# Side-chain changes in a helical minibinder against an Rrf2 family regulator

A tyrosine on one of the target's helices is the landmark of this site. Around it lie serines and a glutamate, then a polar loop, and beyond that a patch of acidic and aliphatic side chains. The target is an Rrf2 family transcriptional regulator from Bacteroidota, and the binder is an 84-residue minibinder that meets it with two helices.

Target sequence: MNNVQFATYLHILVLLELNEGSLLSSSYISESININAAIVRKAVGELRQAGLVESKEGKGGGTRLSKAAKEILLSDIYKVINGVSILGKTNSPNPKCPIGKQINSHIIHLYSETEKSLVNHLQKITLEEFAGQFI

Starting binder: GLLTAAEIERRTRRRMREANRFFEGKHEGYERRRREAAARGDEERVAALEAEQARFFAKFQRFIIRVHREYKRLLAEAEERERQ

The two are predicted to dock like this:
């Protein structure tokens, strides 16, 4: 649904990997992604809640990865996204129709299998490998 | 002598911290000068400062990438020596 969230999280994490060894300021992140600081702080907070980053407040503070980029899978980033399935919601079909009565259970199963395939693909790619494209 | 992986990490951390402090100082300066120009209605000066800041950011980011690339190279070499 909100494709910008995955790109935003991934961009932040790439910047943190490329600035490894130090805390990265929200102003640097804001400048690179071209989004305002409030959006950056929200995204960083969500990544922190998910255990992917850590932050230090105050002068000289900032954000860094909470673990090595080779230990972060792109599927871990996908799991931070809060929302509906990428294939969308289902209808509320007519319960008196034999097909309408049953179709959502089959659709939900199909959606689940499709998402498993997406996660399987993303779990094969580490943040380190993805970030390596910029070196 | 040859640096250990730990020494390479410490030196890179220091370089990145210094670079980030430099970035923050420049960023703050651009923001202040833009505010001052905007307060007097100097739209051409605001645009010029925004363009200058963008050029600075691009150069700074290329520098950070170079530092990171060197760090990865030195780290790989140090880890190889430790395996021998």
């Amino acid at each position: 649904m909100n494709n910008v969230q995955f790109a935003t999280y991934l961009h932040i994490l790439v910047l943190l990997e490329l600035n490894e060894g130090s805390l990265l300021s929200s102003s640097y992140i804001s400048e690179s992604i071209n989004i305002n600081a409030a959006i950056v702080r929200k995204a960083v907070g969500e990544l922190r809640q998910a255990g992917l980053v850590e932050s230090k407040e105050g002068k000289g503070g900032g954000t860094r990865l909470s673990k090595a980029a080779k230990e972060i899978l792109l599927s871990d980033i996908y799991k931070v996204i809060n929302g509906v399935s990428i294939l969308g919601k289902t209808n509320s079909p007519n319960p008196k129709c034999p097909i309408g009565k049953q179709i959502n259970s089959h659709i939900i199963h199909l959606y689940s299998e499709t998402e498993k395939s997406l996660v399987n693909h993303l779990q094969k790619i580490t943040l380190e490998e993805f970030a390596g494209q910029f070196i | 002598g040859l640096l250990t992986a730990a020494e390479i990490e410490r030196r890179t951390r220091r370089r990145m911290r210094e670079a980030n402090r430099f970035f923050e100082g420049k960023h703050e300066g651009y923001e202040r000068r833009r505010r001052e120009a905007a307060a007097r209605g100097d739209e051409e000066r605001v645009a010029a400062l925004e363009a200058e800041q963008a050029r600075f950011f691009a150069k700074f980011q290329r520098f950070i990438i170079r530092v990171h690339r060197e760090y990865k190279r030195l780290l790989a070499e140090a880890e190889e020596r430790e395996r021998q």

All structures and effects here are computed predictions, and real binding may differ. Each round changes the current lead, initially the starting binder, and is judged against it.

## Round 1: F57I

Binder Phe57, on the second helix, lies against the target's Tyr28, Glu31 and Ser32. The F57I variant is predicted to bind far less strongly, and it cannot be placed reliably on the target. Isoleucine is still hydrophobic, so the position appears to need the reach or flat face of a ring.

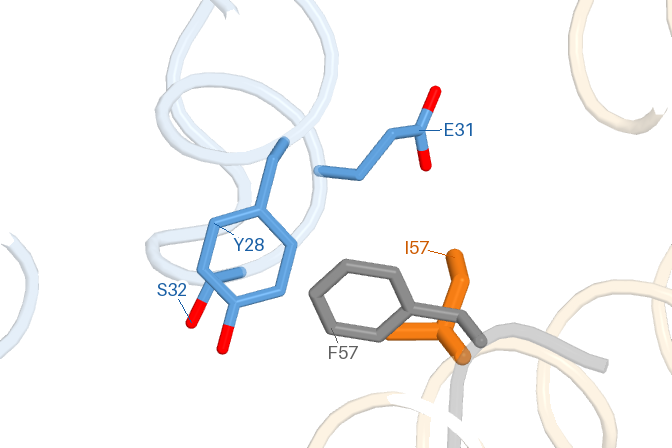
F57I beside target Tyr28, Glu31 and Ser32, with the old side chain in gray, the new one in orange and target residues in blue. Throughout, dashed lines are the polar contacts of just the one model drawn; the text goes by what most predictions agree on, which may be fewer bonds.

## Round 2: F57Q/Q61N

Binder Phe57 now changes together with Gln61, which hydrogen bonds to target Tyr28 and Ser32. Once F57Q/Q61N is made, the predicted interaction is severely undermined. No dependable arrangement of the complex emerges. Losing the ring could be enough, as round 1 suggests, so the cost of shortening Gln61 is unknown.

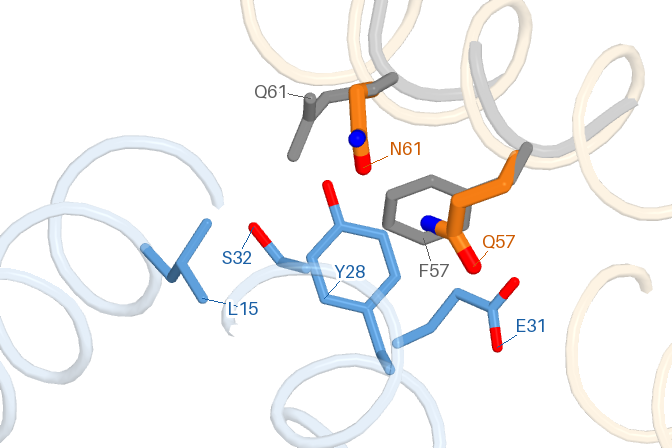
F57Q/Q61N overlaid on the earlier design's pose, near target Leu15, Tyr28, Glu31 and Ser32.

## Round 3: R13H/N20H

On the binder's first helix, Arg13 hydrogen bonds to the backbone of target Gly21, and Asn20 to target Ser22 and the Leu23 backbone. In the R13H/N20H variant, modelled recognition is far poorer than in the current lead. Its position on the target is uncertain. In this sequence, the histidines apparently cannot make up for the loop contacts they replace.

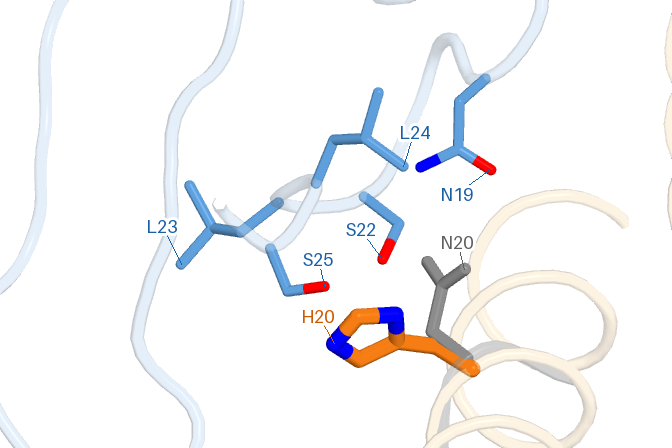
N20H overlaid on the earlier design's pose, with target Asn19 and Ser22 through Ser25.

## Round 4: F60V

Binder Phe60 rests against target Tyr28. With F60V in place, predicted binding falls sharply, leaving no well-defined complex. Valine is probably too short to reach the tyrosine, and its branched side chain is also less suited to a helix.

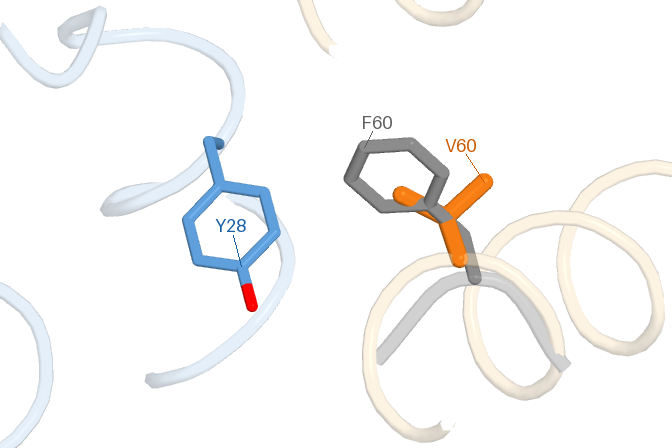
F60V overlaid on the earlier design's pose, next to target Tyr28.

## Round 5: F23Y

Binder Phe23 touches target Ser27 and Tyr28 from the first helix. The F23Y variant is predicted to bind more strongly, and it becomes the current lead.

The new ring stays against Tyr28. Elsewhere, binder Arg13 gains a salt bridge to target Glu20, while hydrogen bonds to target Ser27 and Ser32 disappear. Tyrosine may suit this polar rim by adding a hydroxyl without giving up aromatic packing, though the contacts show no single cause.

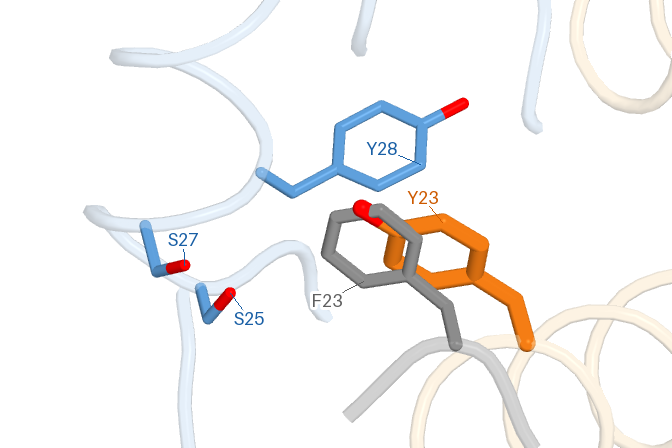
F23Y with target Ser25, Ser27 and Tyr28.

## Round 6: R35A/H68Y

Binder Arg35 has no lasting contact with the target, while His68 lies against target Glu17 and Leu18. Once R35A/H68Y is made, the interaction is predicted to strengthen, and both changes are carried forward.

Binder Tyr68 keeps that packing, hydrogen bonds to Glu17 and reaches target Ile135. Binder Asn20 and Gln61 also settle against target Tyr28. Ala35 makes no steady contact, so the longer ring is the likelier explanation, but alanine could help the binder's helix and neither change is tested alone.

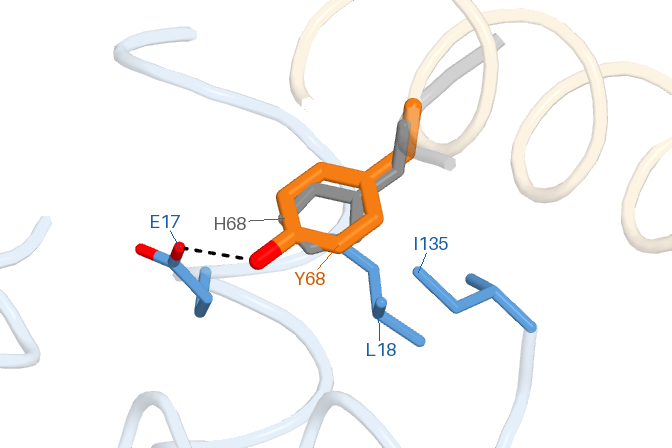
H68Y with target Glu17, Leu18 and Ile135.

## Round 7: E24D/Q61E

Binder Glu24 hydrogen bonds to target Ser25, and binder Gln61 both touches and hydrogen bonds to target Tyr28. In the E24D/Q61E variant, recognition is expected to be poorer than in the current lead.

The shorter Asp24 only grazes Ser25, and Glu61 leaves Tyr28 for a hydrogen bond to target Ser32. Lost reach at one position and a new charge at the other could each contribute.

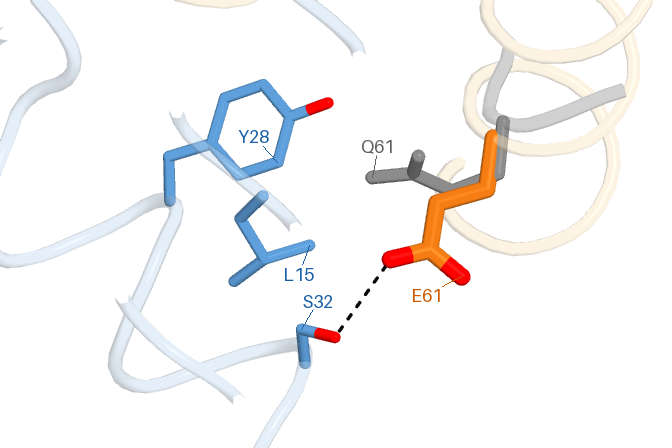
Q61E with target Leu15, Tyr28 and Ser32.

## Round 8: Y23E/I65F

In the current lead, Tyr23 lies against target Tyr28 and hydrogen bonds to target Glu31, while binder Ile65 touches target Ile135. With Y23E/I65F in place, computed binding falls steeply, and no trustworthy placement is found. Glutamate removes a ring and may repel Glu31, while phenylalanine may crowd the end of the target chain.

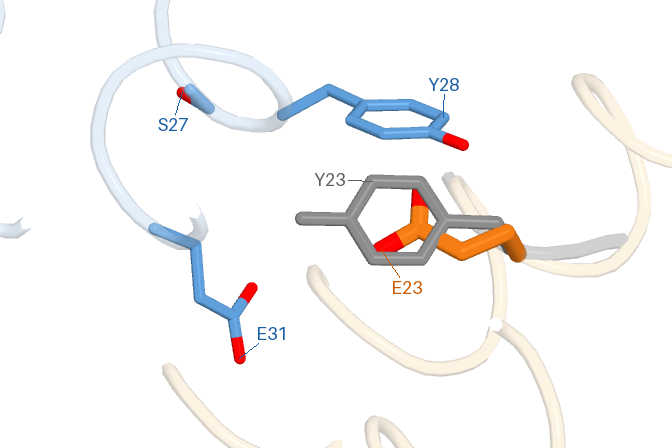
Y23E overlaid on the earlier design's pose, near target Ser27, Tyr28 and Glu31.

## Round 9: I65V/Y68F

Binder Ile65 and Tyr68 both touch target Ile135, and the tyrosine also meets target Leu18 and hydrogen bonds to Glu17. The I65V/Y68F variant is expected to bind much less strongly. Its contacts are too uncertain to read. Only a methyl group and a hydroxyl are removed, which suggests that the bond to Glu17, the close fit at Ile135, or both matter a great deal.

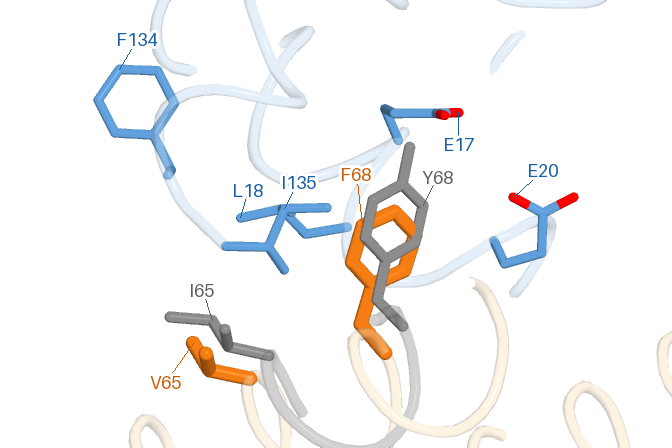
I65V/Y68F with target Glu17, Leu18, Glu20, Phe134 and Ile135.

## Round 10: M16Y/I64Y

Binder Met16 rests on target Asn19, and binder Ile64 on target Leu18. Once M16Y/I64Y is made, the modelled interaction is badly undermined.

Both new rings find partners: Tyr16 lies along target Leu18 to Glu20, and Tyr64 hydrogen bonds to target Asn19 and touches Leu24 and Tyr28. However, binder Arg13 loses its salt bridge, and binder Tyr23 its bond to target Glu31. The added bulk may disturb the surrounding fit more than the new contacts can repay.

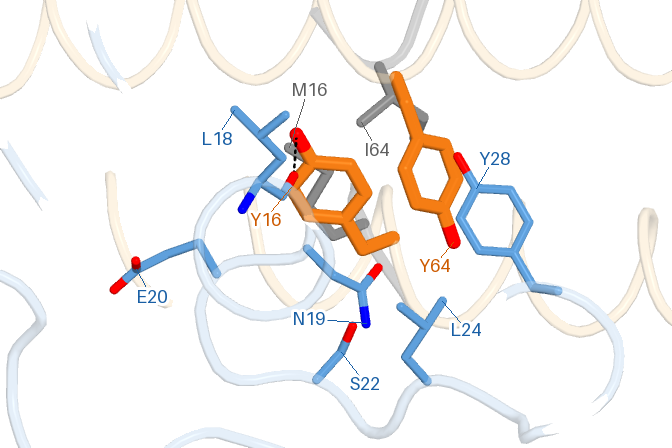
M16Y/I64Y with target Leu18, Asn19, Glu20, Ser22, Leu24 and Tyr28.

## Round 11: R13K

Binder Arg13 lies against target Glu20 and forms a salt bridge with it. In the R13K variant, predicted recognition is about equal to that of the current lead, which is kept. Lysine still touches Glu20 but makes no salt bridge, so that charge pairing seems to contribute little.

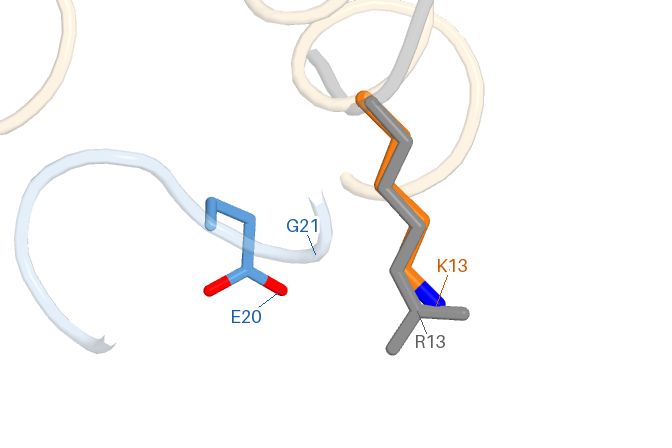
R13K with target Glu20 and Gly21.

## Round 12: T12H

Binder Thr12 also touches target Glu20. With T12H in place, expected binding stays roughly level, and the change is not adopted.

Histidine hardly reaches Glu20. Its neighbors gain packing against target Gly21 and Ser22, while binder Asn20 loses its hydrogen bonds to target Asn19 and Ser22. These shifts may cancel out.

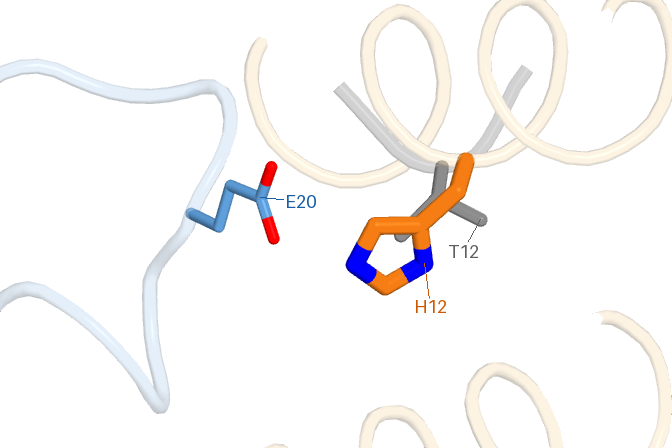
T12H beside target Glu20.

## Round 13: R13H/N20H

The pair from round 3 is now made in a lead carrying F23Y/R35A/H68Y. Here binder Arg13 pairs with target Glu20, and binder Asn20 hydrogen bonds to target Asn19 and Ser22 and touches Tyr28. This R13H/N20H variant is predicted to bind more strongly, and it becomes the current lead.

His13 hydrogen bonds to Glu20 and touches target Gly21. His20 keeps the bond to Asn19 and nestles among target Ser22, Leu24 and Tyr28. Histidine offers a flat face along with polar atoms, which plausibly suits this loop, although the two changes cannot be credited separately. The reversal from round 3 suggests that they depend on support from the intervening changes.

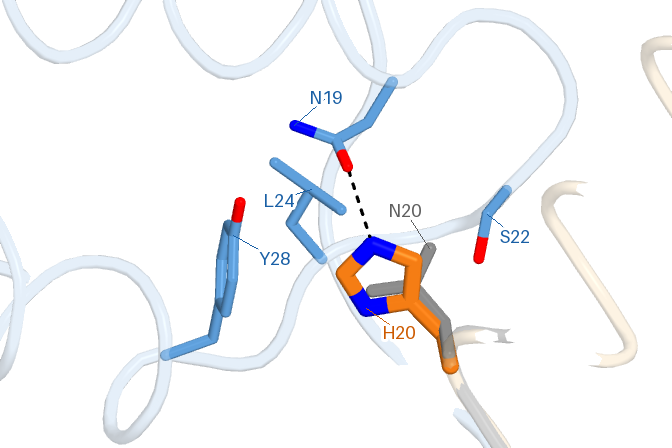
N20H with target Asn19, Ser22, Leu24 and Tyr28.

## Round 14: M16K

Binder Met16 sits between the new histidines, against target Asn19. Once M16K is made, the predicted interaction is weakened.

Lysine still touches Asn19 and adds hydrogen bonds to the backbone of target Leu18 and Glu20. Meanwhile binder His13 loses its bond to Glu20, and binder His20 its packing against Asn19. The charged tip seems to engage the loop at its neighbors' expense.

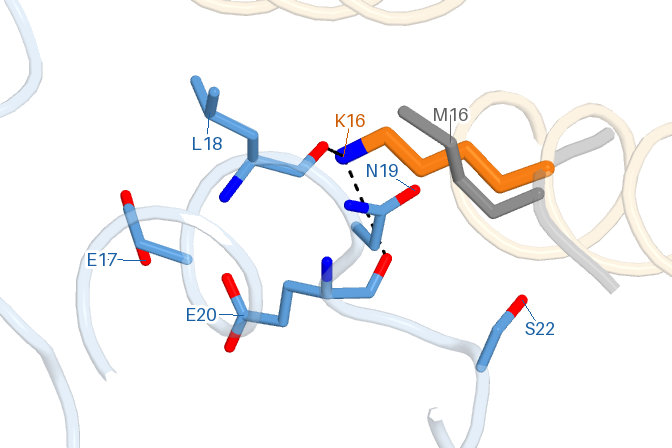
M16K with target Glu17 through Glu20 and Ser22.

## Round 15: M16L/H20E

Binder Met16 and His20 share target Asn19, and the histidine also contacts target Ser22, Leu24 and Tyr28. With M16L/H20E in place, predicted binding falls a long way, and the binder has no settled position. Glutamate gives up the ring and brings negative charge to an already acidic site, a likely penalty, but the branched leucine may also fit poorly.

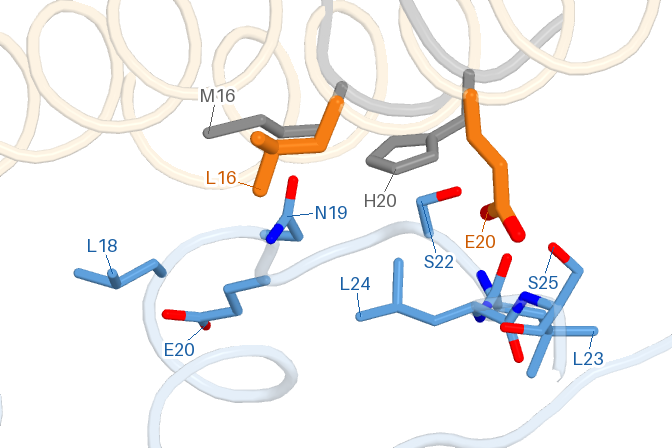
M16L/H20E overlaid on the earlier design's pose, near target Leu18, Asn19, Glu20, Ser22 and Leu24.

## Round 16: F60Y/Q61V

Binder Phe60 and Gln61 both press against target Tyr28, with the glutamine supplying a hydrogen bond. The F60Y/Q61V variant is expected to bind far less strongly. No reliable complex is predicted. Valine cannot make that bond, and the extra hydroxyl at position 60 may lack room or a partner; either could be responsible.

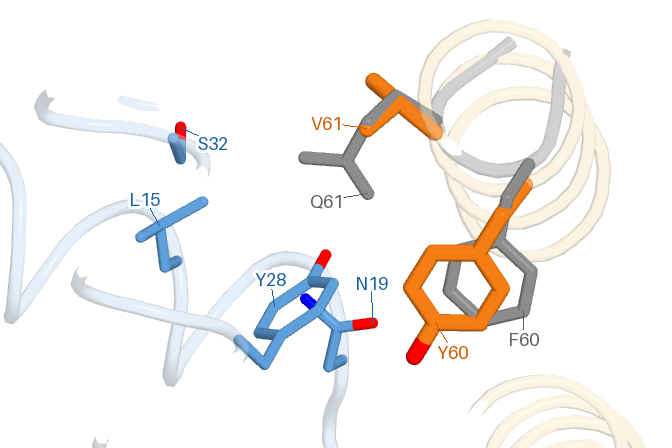
F60Y/Q61V overlaid on the earlier design's pose, near target Leu15, Asn19, Tyr28 and Ser32.

## Round 17: Y23V/I64F

Binder Tyr23 spans target Tyr28 and Glu31, and binder Ile64 touches target Leu18. In the Y23V/I64F variant, computed recognition is much poorer than in the current lead. The binding geometry is left unresolved. As in round 8, loss of the ring at position 23 is a plausible cause, but both rounds also replace an isoleucine with a bulkier phenylalanine.

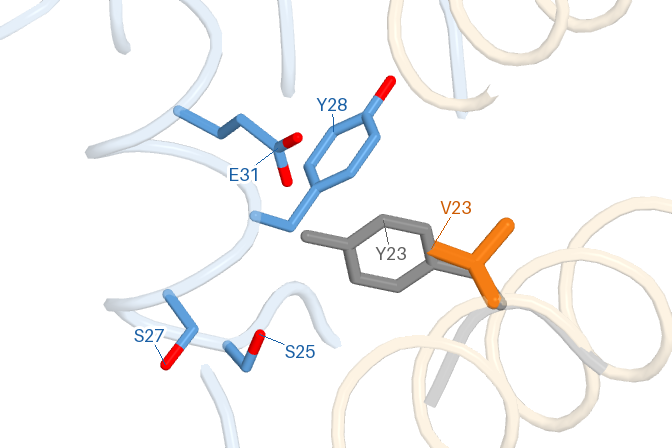
Y23V overlaid on the earlier design's pose, near target Ser25, Ser27, Tyr28 and Glu31.

## Round 18: H13K/I64Q

Binder His13 hydrogen bonds to target Glu20, and binder Ile64 makes a hydrophobic contact with target Leu18. Once H13K/I64Q is made, the interaction is expected to weaken.

Lys13 touches Glu20 without that bond. Gln64 leaves Leu18 to hydrogen bond with target Asn19 and Tyr28, while binder His20 loses its hold on Asn19 and target Ser22. The glutamine may be competing with the histidine, though its effect is not isolated.

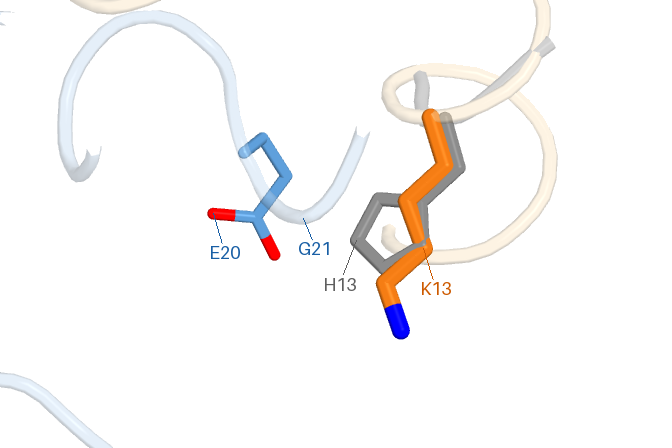
H13K with target Glu20 and Gly21.

## The final design and the site's preferences

The best design is the lead from round 13. It carries R13H/N20H/F23Y/R35A/H68Y, has a confidently modelled interface and is predicted to bind far better than the starting binder.

Final sequence: GLLTAAEIERRTHRRMREAHRFYEGKHEGYERRRAEAAARGDEERVAALEAEQARFFAKFQRFIIRVYREYKRLLAEAEERERQ

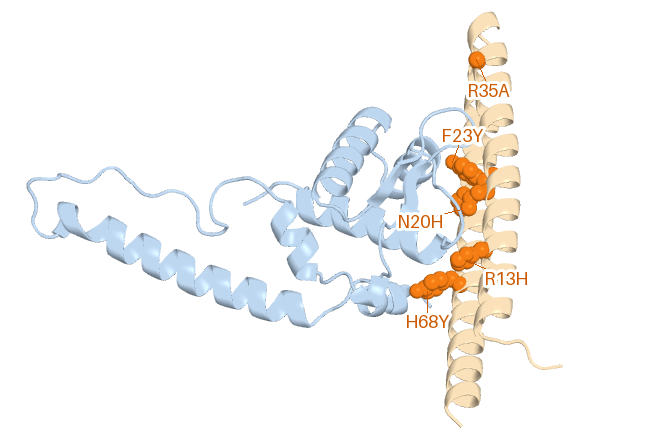
The final complex, with the target in pale blue, the binder in pale orange and side chains that differ from the start as orange spheres.

The predictions favor surrounding target Tyr28 with rings and a neutral hydrogen-bonding partner: binder Phe57, Phe60, Tyr23 and Gln61. The evidence is firmest for the rings, each of which is supported by a single change. At target Glu17, Leu18 and Ile135, the favored arrangement has binder Tyr68 providing both packing and a hydrogen bond, with isoleucines at 64 and 65. Binder Lys72 forms salt bridges with target Glu17 and Glu128, but is never varied.

Along the target's loop, the predictions favor histidines at binder positions 13 and 20, though only with the other retained changes present. They also favor a flexible, uncharged methionine at 16 and, less certainly, a glutamate at 24 long enough to reach target Ser25. Binder positions 12 and 13 tolerate some variation.

The changes to avoid, on these predictions, are small aliphatic replacements for the rings around Tyr28 and lysine at binder position 16. Paired changes also cast doubt on acids at 20, 23 or 61 and on aromatic or polar side chains at 64. An added hydrogen bond is best judged together with the neighboring contacts it displaces.